Q: The target is a DUF1653 domain-containing protein from the Microgenomates group.

Target sequence: MAHISREELLERLQAATAVVTVGKYYKHTKSGGRYKVLGLGIDEKAEKVQVQYQEIDHDPPITWHRHFDGEDGWITPTEIDGKPAPRFTFIGDSV

Starting 89-residue minibinder: QNAEEREYALMLLTMLRQALSNARRRNLSSKRAARIVITALKIAAPSAPPRVKAIAEKFVEKYASLDLEELERAFEEDMERYEREERQQ

Modelled complex:
Amino acid sequence: MAHISREELLERLQAATAVVTVGKYYKHTKSGGRYKVLGLGIDEKAEKVQVQYQEIDHDPPITWHRHFDGEDGWITPTEIDGKPAPRFTFIGDSV
Amino acid sequence: QNAEEREYALMLLTMLRQALSNARRRNLSSKRAARIVITALKIAAPSAPPRVKAIAEKFVEKYASLDLEELERAFEEDMERYEREERQQ
């Protein structure tokens, strides 16, 4: 695959921002961990959209990153008891 | 078999409908909102797990040329169809 243009990266970033809402809270389906999305950006080396999210139930909180899509991506389905499930579920504007 | 595909289809449609709702809340134009939602699906489909990848790719084909009103209608119709099929089991 050729290098992704700046215009394409911006389009992908805009699309991801519509799906993952900055400042809102999500639950990680498998662990039950709760997180606040701090932002979205581009992983320069991978040329992929990256979601930045921070723990809300731990002190000090860890801030994590994962790709929006791809293997183990934010929107890539996980499995619960052999059935597909969302990897993250929206839980609201506040906790 | 078909239950797994139905579950994944309902999950995707729920996510897509939420993405449309979010785009509308941001006062994006109808054309931009539709483009953004379809782009998100095109990004996600190639990375879907093998067992459900075919349904994601079918959705890309089905929805890629639709405008916002067509997308909203199609999502609701397709969700209703899968929900109806689930009840008939």
């Amino acid at each position: 695959m050729a290098h992704i243009s700046r215009e394409e990266l911006l389009e992908r970033l805009q699309a991801a921002t519509a799906v993952v809402t900055v400042g809102k809270y999500y639950k990680h389906t498998k662990s039950g961990g709760r997180y606040k999305v701090l932002g979205l950006g581009i992983d320069e080396k991978a040329e992929k959209v990256q979601v930045q999210y921070q723990e809300i139930d731990h002190d000090p909180p860890i801030t994590w990153h994962r790709h929006f899509d791809g293997e183990d991506g934010w929107i890539t389905p996980t499995e619960i008891d052999g059935k597909p499930a969302p990897r993250f579920t929206f839980i609201g504007d506040s906790v | 078999q078909n239950a797994e595909e139905r579950e994944y289809a309902l999950m995707l449609l729920t996510m897509l409908r939420q993405a449309l709702s979010n785009a509308r809340r941001r006062n994006l134009s109808s054309k931009r909102a539709a483009r953004i939602v379809i782009t998100a699906l095109k990004i996600a489909a190639p990375s879907a797990p093998p067992r459900v990848k075919a349904i994601a790719e079918k959705f890309v084909e089905k929805y890629a040329s639709l405008d916002l009103e067509e997308l909203e209608r199609a999502f609701e119709e397709d969700m209703e169809r899968y929900e109806r099929e689930e009840r008939q089991q």

A: All structures and effects on binding here are a model's predictions, not measurements.

Q: The first step changes the binder's Ala19 to Ile. The alanine, on helix 1, touches the target's Val19. Good or bad for binding?

A: Bad, as predicted. The model cannot place the variant reliably on the target. A branched side chain may be too bulky where these helices meet. The starting design remains the parent.

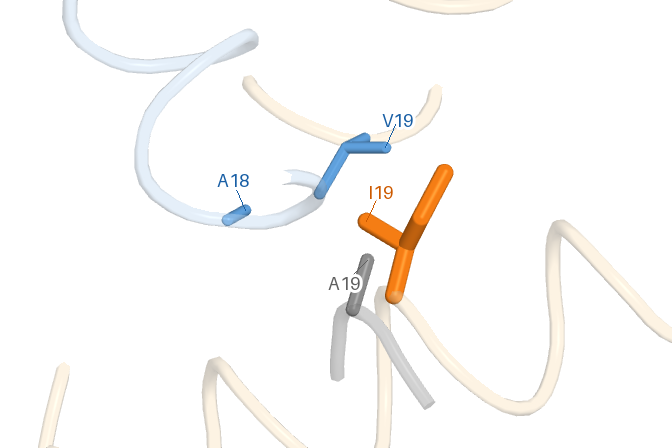
Ala19 to Ile near the target's Ala18 and Val19, with the old side chain gray, the new one orange and target residues blue. Each close-up shows one of several predicted models, with close polar atoms joined by dashes; only those that persist from model to model count as bonds in the text.

Q: The binder's Ile43, on helix 2, rests against the target's Arg12, Phe68 and Asp69. True or false: Ile43 to Val would cost some binding.

A: True, predicted binding falls, and no dependable complex emerges. Valine may be too short to reach across this site. The mutation is dropped.

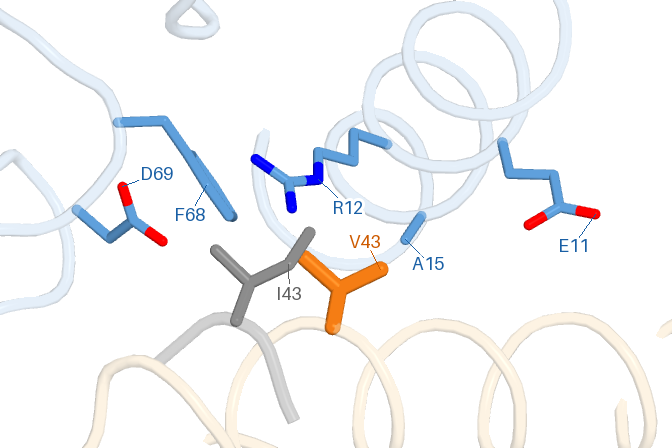
Ile43 to Val, with the target's Arg12, Phe68 and Asp69.

Q: Also on helix 2, Ala40 touches the target's Ala15. Say whether Ala40 to Phe raises binding.

A: It doesn't; it lowers predicted binding and leaves the placement uncertain. Two alanines in contact suggest a close approach, with little room for an aromatic ring. Ala40 stays.

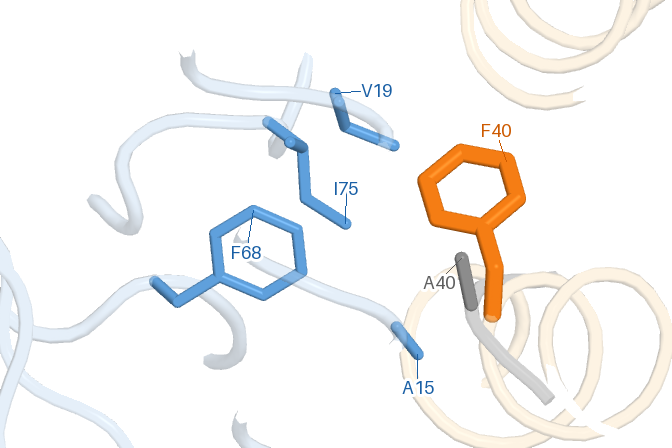
Ala40 to Phe, with the target's Ala15, Val19, Phe68 and Ile75.

Q: Back to the binder's Ile43, beside the target's Arg12, Phe68 and Asp69. Predict the outcome of Ile43 to Gln on complex formation.

A: Complex formation is predicted to be strongly favoured. Glutamine keeps those neighbours and adds a hydrogen bond to the backbone of the target's Arg12. Its reach and neutral amide probably suit a partly polar site.

Other contacts adjust. The binder's Met15 gains the target's Val19, its Ala19 moves from Val19 to Ala18, and its Arg35 settles against Glu11. Its Ala40 loses the target's Ala15, and its Asn22 loses a hydrogen bond to Thr21. This variant becomes the parent.

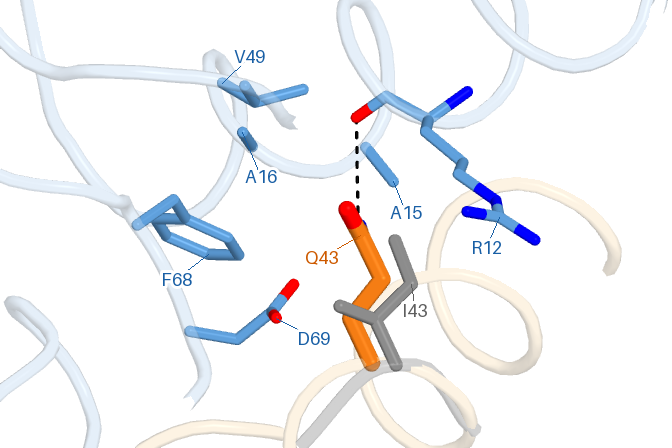
Ile43 to Gln, with the target's Arg12, Ala16, Val49, Phe68 and Asp69.

Q: Glu4, early in the binder's helix 1, lies against the target's Pro84. Pick the right word for the Glu4 to Leu variant's binding: stronger or weaker?

A: Much weaker, in the prediction, with no trustworthy binding arrangement. Leucine could in principle cover a proline, so the loss suggests that glutamate's charge or shape matters. The parent stands.

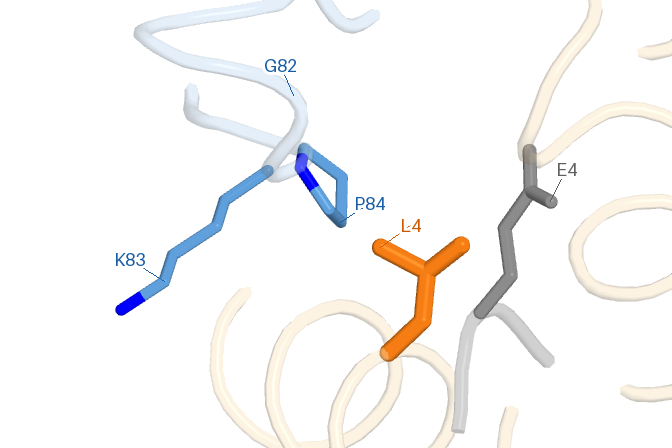
Glu4 to Leu, with the target's Gly82, Lys83 and Pro84.

Q: The binder's Arg32, on helix 2, hydrogen-bonds to the target's Gln14. Is Arg32 to Met good or bad for binding?

A: Very bad, by the model, which no longer settles on a complex. Methionine is long and flexible but lacks arginine's charge and hydrogen-bond donors, a plausible cause. Arg32 is kept.

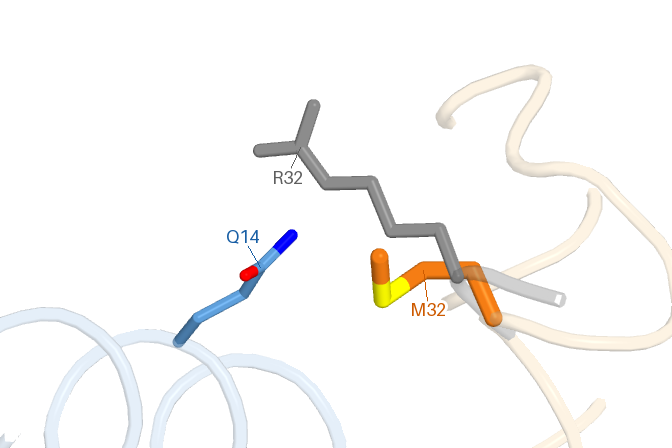
Arg32 to Met, with the target's Gln14.

Q: Phe75, on the binder's helix 4, has no consistent contact with the target. True or false: Phe75 to Met would cost some binding.

A: False; it gains predicted binding. Methionine makes no lasting target contact either, so the interface doesn't explain the gain. A flexible side chain might let the binder's own helices fit together better. The new parent carries Gln43 and Met75.

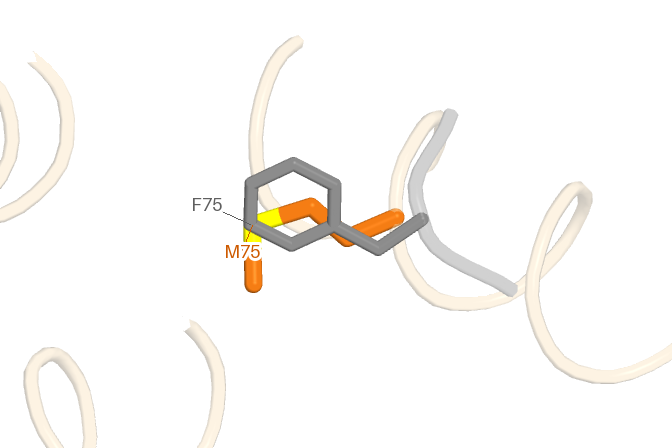
Phe75 to Met, with no target residue close enough to draw.

Q: The binder's Met15, on helix 1, nestles against the target's Val19 and Ile75. Say whether Met15 to Ile raises binding.

A: It doesn't; predicted binding drops. Isoleucine touches the same residues. Elsewhere, the binder's Thr39 gains a hydrogen bond to the target's Glu11, and its Ala44 meets the target's Ile75. The contacts thus don't account for the loss, though unbranched methionine may fit this hydrophobic patch better. Met15 stays.

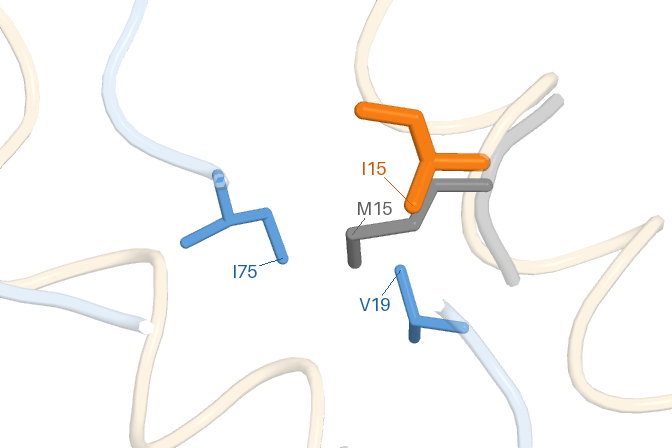
Met15 to Ile, with the target's Val19 and Ile75.

Q: Tyr8, on the binder's helix 1, leans on Pro77 in a target loop. Predict the outcome of Tyr8 to Trp on complex formation.

A: Complex formation is predicted to be strongly disfavoured, and the binder's position becomes unclear. Aromatic rings often pair well with proline, but tryptophan's double ring may not fit here. The parent is unchanged.

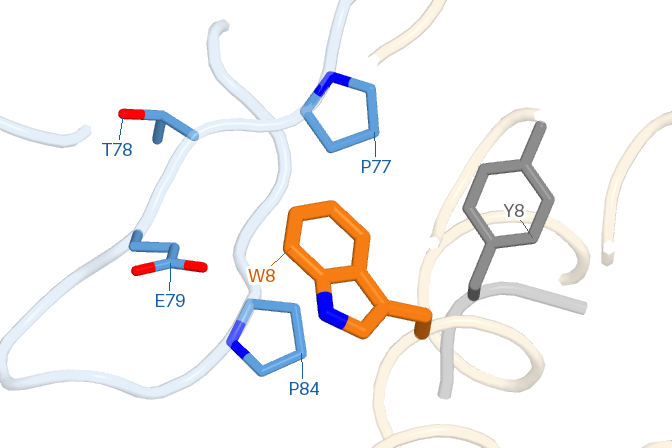
Tyr8 to Trp, with the target's Pro77, Thr78, Glu79 and Pro84.

Q: Return to the binder's Glu4, against the target's Pro84. With Glu4 to Asn, is binding stronger or weaker?

A: Far weaker, as modelled, again without a reliable placement. Both polar asparagine and hydrophobic leucine fare poorly, so glutamate's length or negative charge probably counts, perhaps because the target's Lys83 is nearby. Glu4 remains.

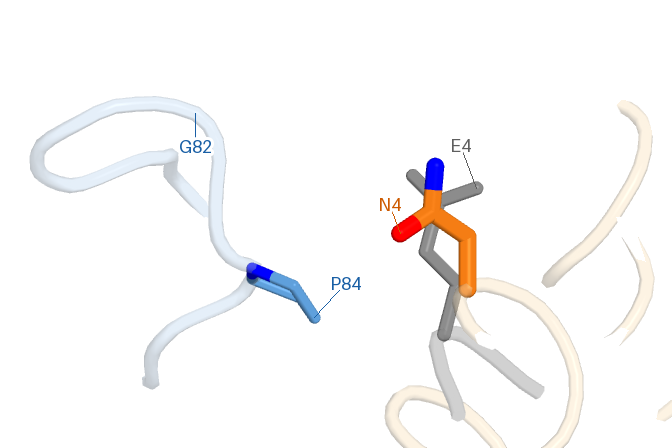
Glu4 to Asn, with the target's Gly82 and Pro84.

Q: Ser47, on the binder's helix 2, hydrogen-bonds to the backbone of the target's Gly70 and touches Thr76. Good or bad for binding: Ser47 to Ala?

A: Very bad, according to the prediction. Alanine sits against the target's Gly70 and Thr76, but has no hydroxyl to make the hydrogen bond. That bond likely anchors the helix to this loop, and touching alone doesn't replace it. Serine is retained.

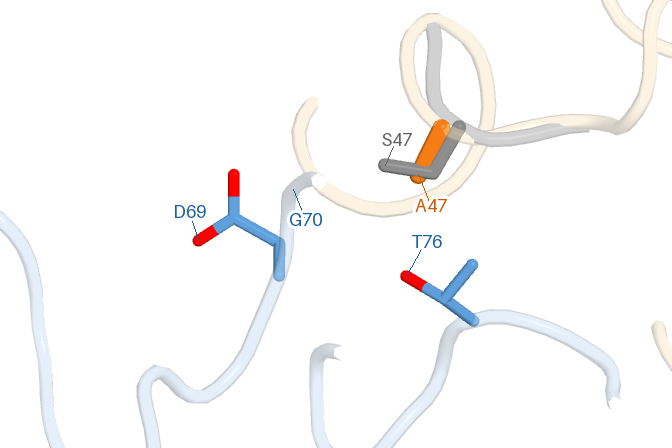
Ser47 to Ala, with the target's Asp69, Gly70 and Thr76.

Q: The binder's Leu20, on helix 1, makes no regular target contact. True or false: Leu20 to Lys would cost some binding.

A: True, much of the predicted binding is lost. Lysine has no regular target contact either, yet the binder shifts. Its Tyr8 moves from the target's Pro77 to Pro84, its Met15 trades Val19 for Pro86, and its Glu4 leaves Pro84. Its Glu7 gains a salt bridge to the target's Lys83. The new charge may disturb the binder's own packing. Leu20 stays.

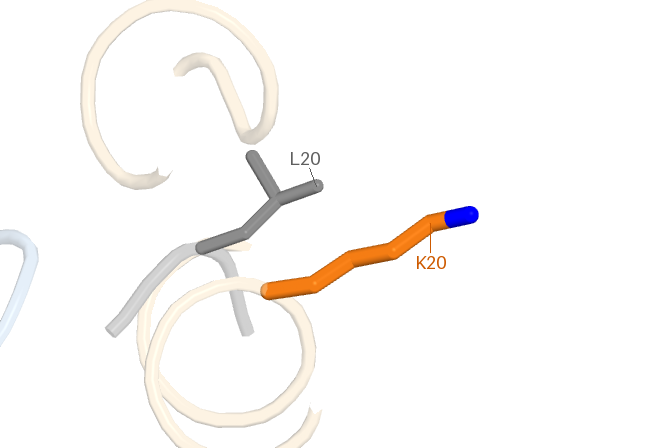
Leu20 to Lys, with the binders superimposed and no target residue near enough to draw.

Q: Pro49, in the binder's loop after helix 2, contacts the target's Pro77. Say whether Pro49 to Asn raises binding.

A: It doesn't; predicted binding falls sharply, and the model finds no convincing complex. Proline probably both stiffens the loop and offers a nonpolar surface, and asparagine does neither. The mutation is discarded.

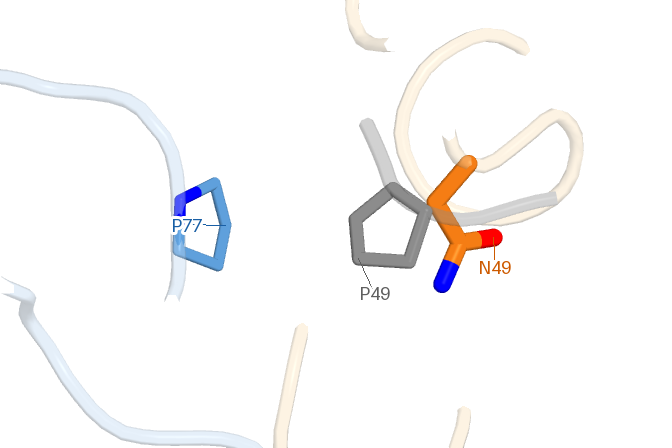
Pro49 to Asn, with the target's Pro77.

Q: Leu28, in the loop between the binder's first two helices, has no persistent target contact. What does Leu28 to Thr do to complex formation?

A: It is predicted to disfavour it strongly, leaving the docking uncertain. No direct contact explains this. Leucine may help hold the two helices in position, which smaller, more polar threonine might do poorly. The parent holds.

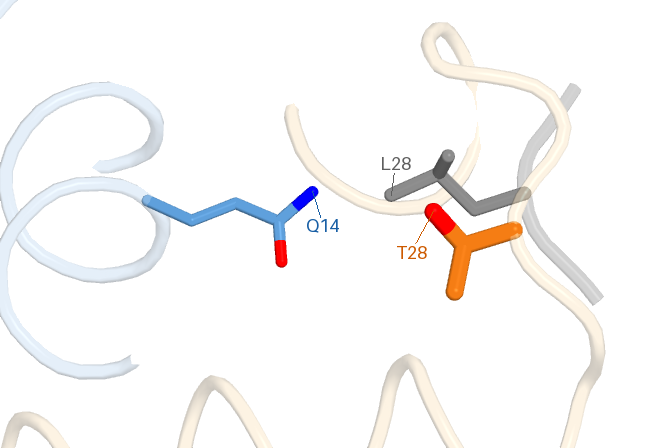
Leu28 to Thr, overlaid on the parent's complex, with the target's Gln14.

Q: Arg26, at the end of the binder's helix 1, only grazes the target's Gln14. Stronger or weaker binding for Arg26 to Tyr?

A: Much weaker, as computed, with no well-defined placement. So faint a contact hardly explains it. The lost charge or the rigid ring could be responsible. Arg26 is kept.

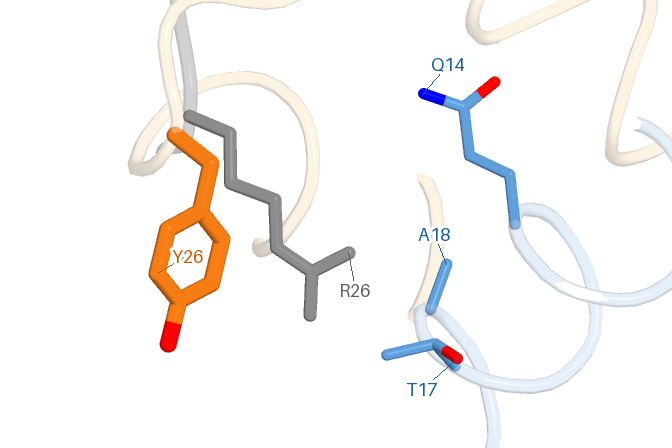
Arg26 to Tyr, overlaid on the parent's complex, with the target's Gln14, Thr17 and Ala18.

Q: The binder's Gln43 hydrogen-bonds to the backbone of the target's Arg12 and rests against Arg12, Phe68 and Asp69. Good or bad for binding: Gln43 to Glu?

A: Very bad, in the model, which cannot dock the variant with any certainty. Glutamate has nearly the same shape, but cannot donate a hydrogen bond to a backbone carbonyl, and it brings negative charge close to the target's Asp69. Taken with isoleucine and valine, this suggests the site prefers a long, neutral donor. Gln43 stays.

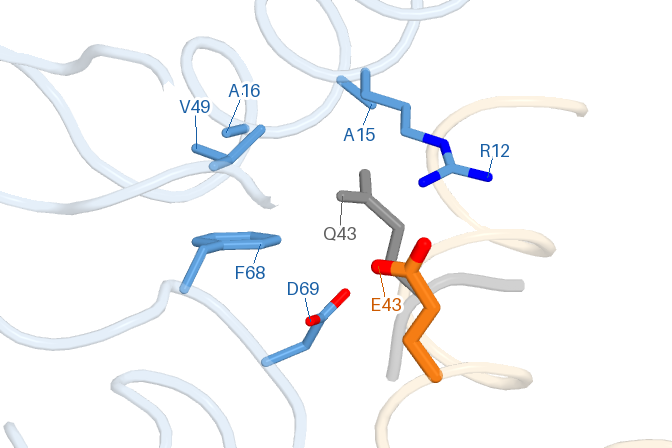
Gln43 to Glu, with the target's Arg12, Phe68 and Asp69.

Q: Ile36, on the binder's helix 2, lies across the target's Gln14 and Ala15. True or false: Ile36 to His would cost some binding.

A: True, the predicted loss is large, and no clear binding mode remains. A flat, polar ring is probably a poor substitute for isoleucine's hydrocarbon against this helix. The mutation is not carried forward.

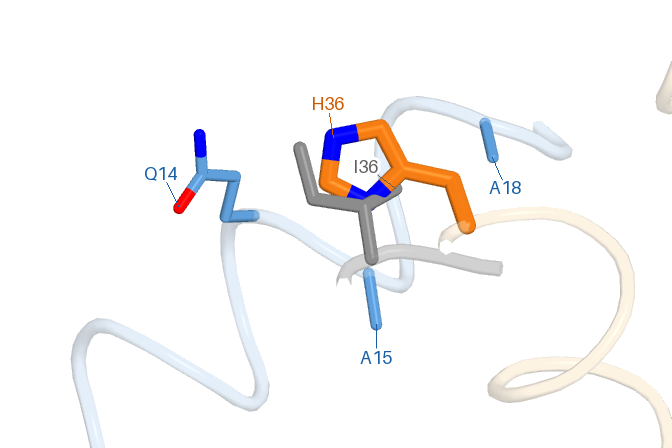
Ile36 to His, with the target's Gln14, Ala15 and Ala18.

Q: Which design comes out best overall?

A: The one carrying Ile43 to Gln and Phe75 to Met. It is predicted to bind far better than the starting design, with a confidently modelled interface.

Its sequence: QNAEEREYALMLLTMLRQALSNARRRNLSSKRAARIVITALKQAAPSAPPRVKAIAEKFVEKYASLDLEELERAMEEDMERYEREERQQ

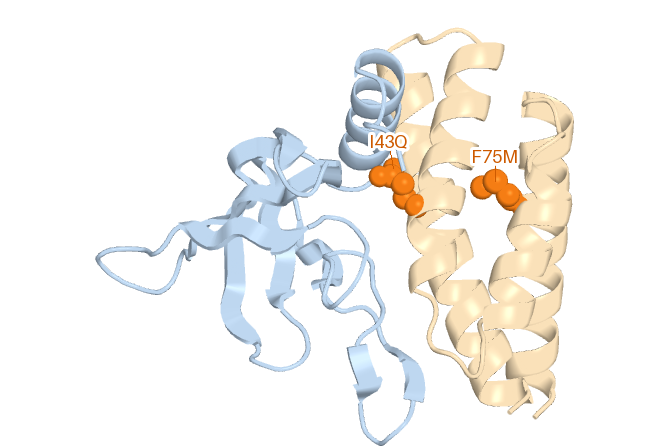
The whole final complex, with the target pale blue, the binder pale orange and the changed side chains as orange spheres.

Q: What does this target want from a binder?

A: The predictions favour a close fit with well-placed hydrogen bonds. On the binder's helix 2, they favour a neutral amide at 43 for the backbone of the target's Arg12, a small hydroxyl at 47 for the backbone of Gly70, and an aliphatic side chain at 36 against Gln14 and Ala15. The binder's Arg35 forms a salt bridge with the target's Glu11, and its Thr39 lies against Glu11, Arg12 and Ala15, though neither is varied here.

Nonpolar contacts carry much of the rest. The predictions favour the binder's Tyr8 and Pro49 on the target's Pro77, flexible Met15 on the target's Val19 and Ile75, and Glu4 beside Pro84. Also untested are the binder's Met11, covering the target's Pro77, Ala85 and Pro86, and its Asn22, hydrogen-bonding to Thr21 and the backbone of Ala18.

The predictions argue against bulk at binder positions 19 and 40, a larger ring at 8, branching at 15, a shorter or acidic side chain at 43, and giving up Arg26 or Arg32. Away from the interface, they favour Met75, Leu20 and Leu28, probably because these support the fold that presents the binding helices.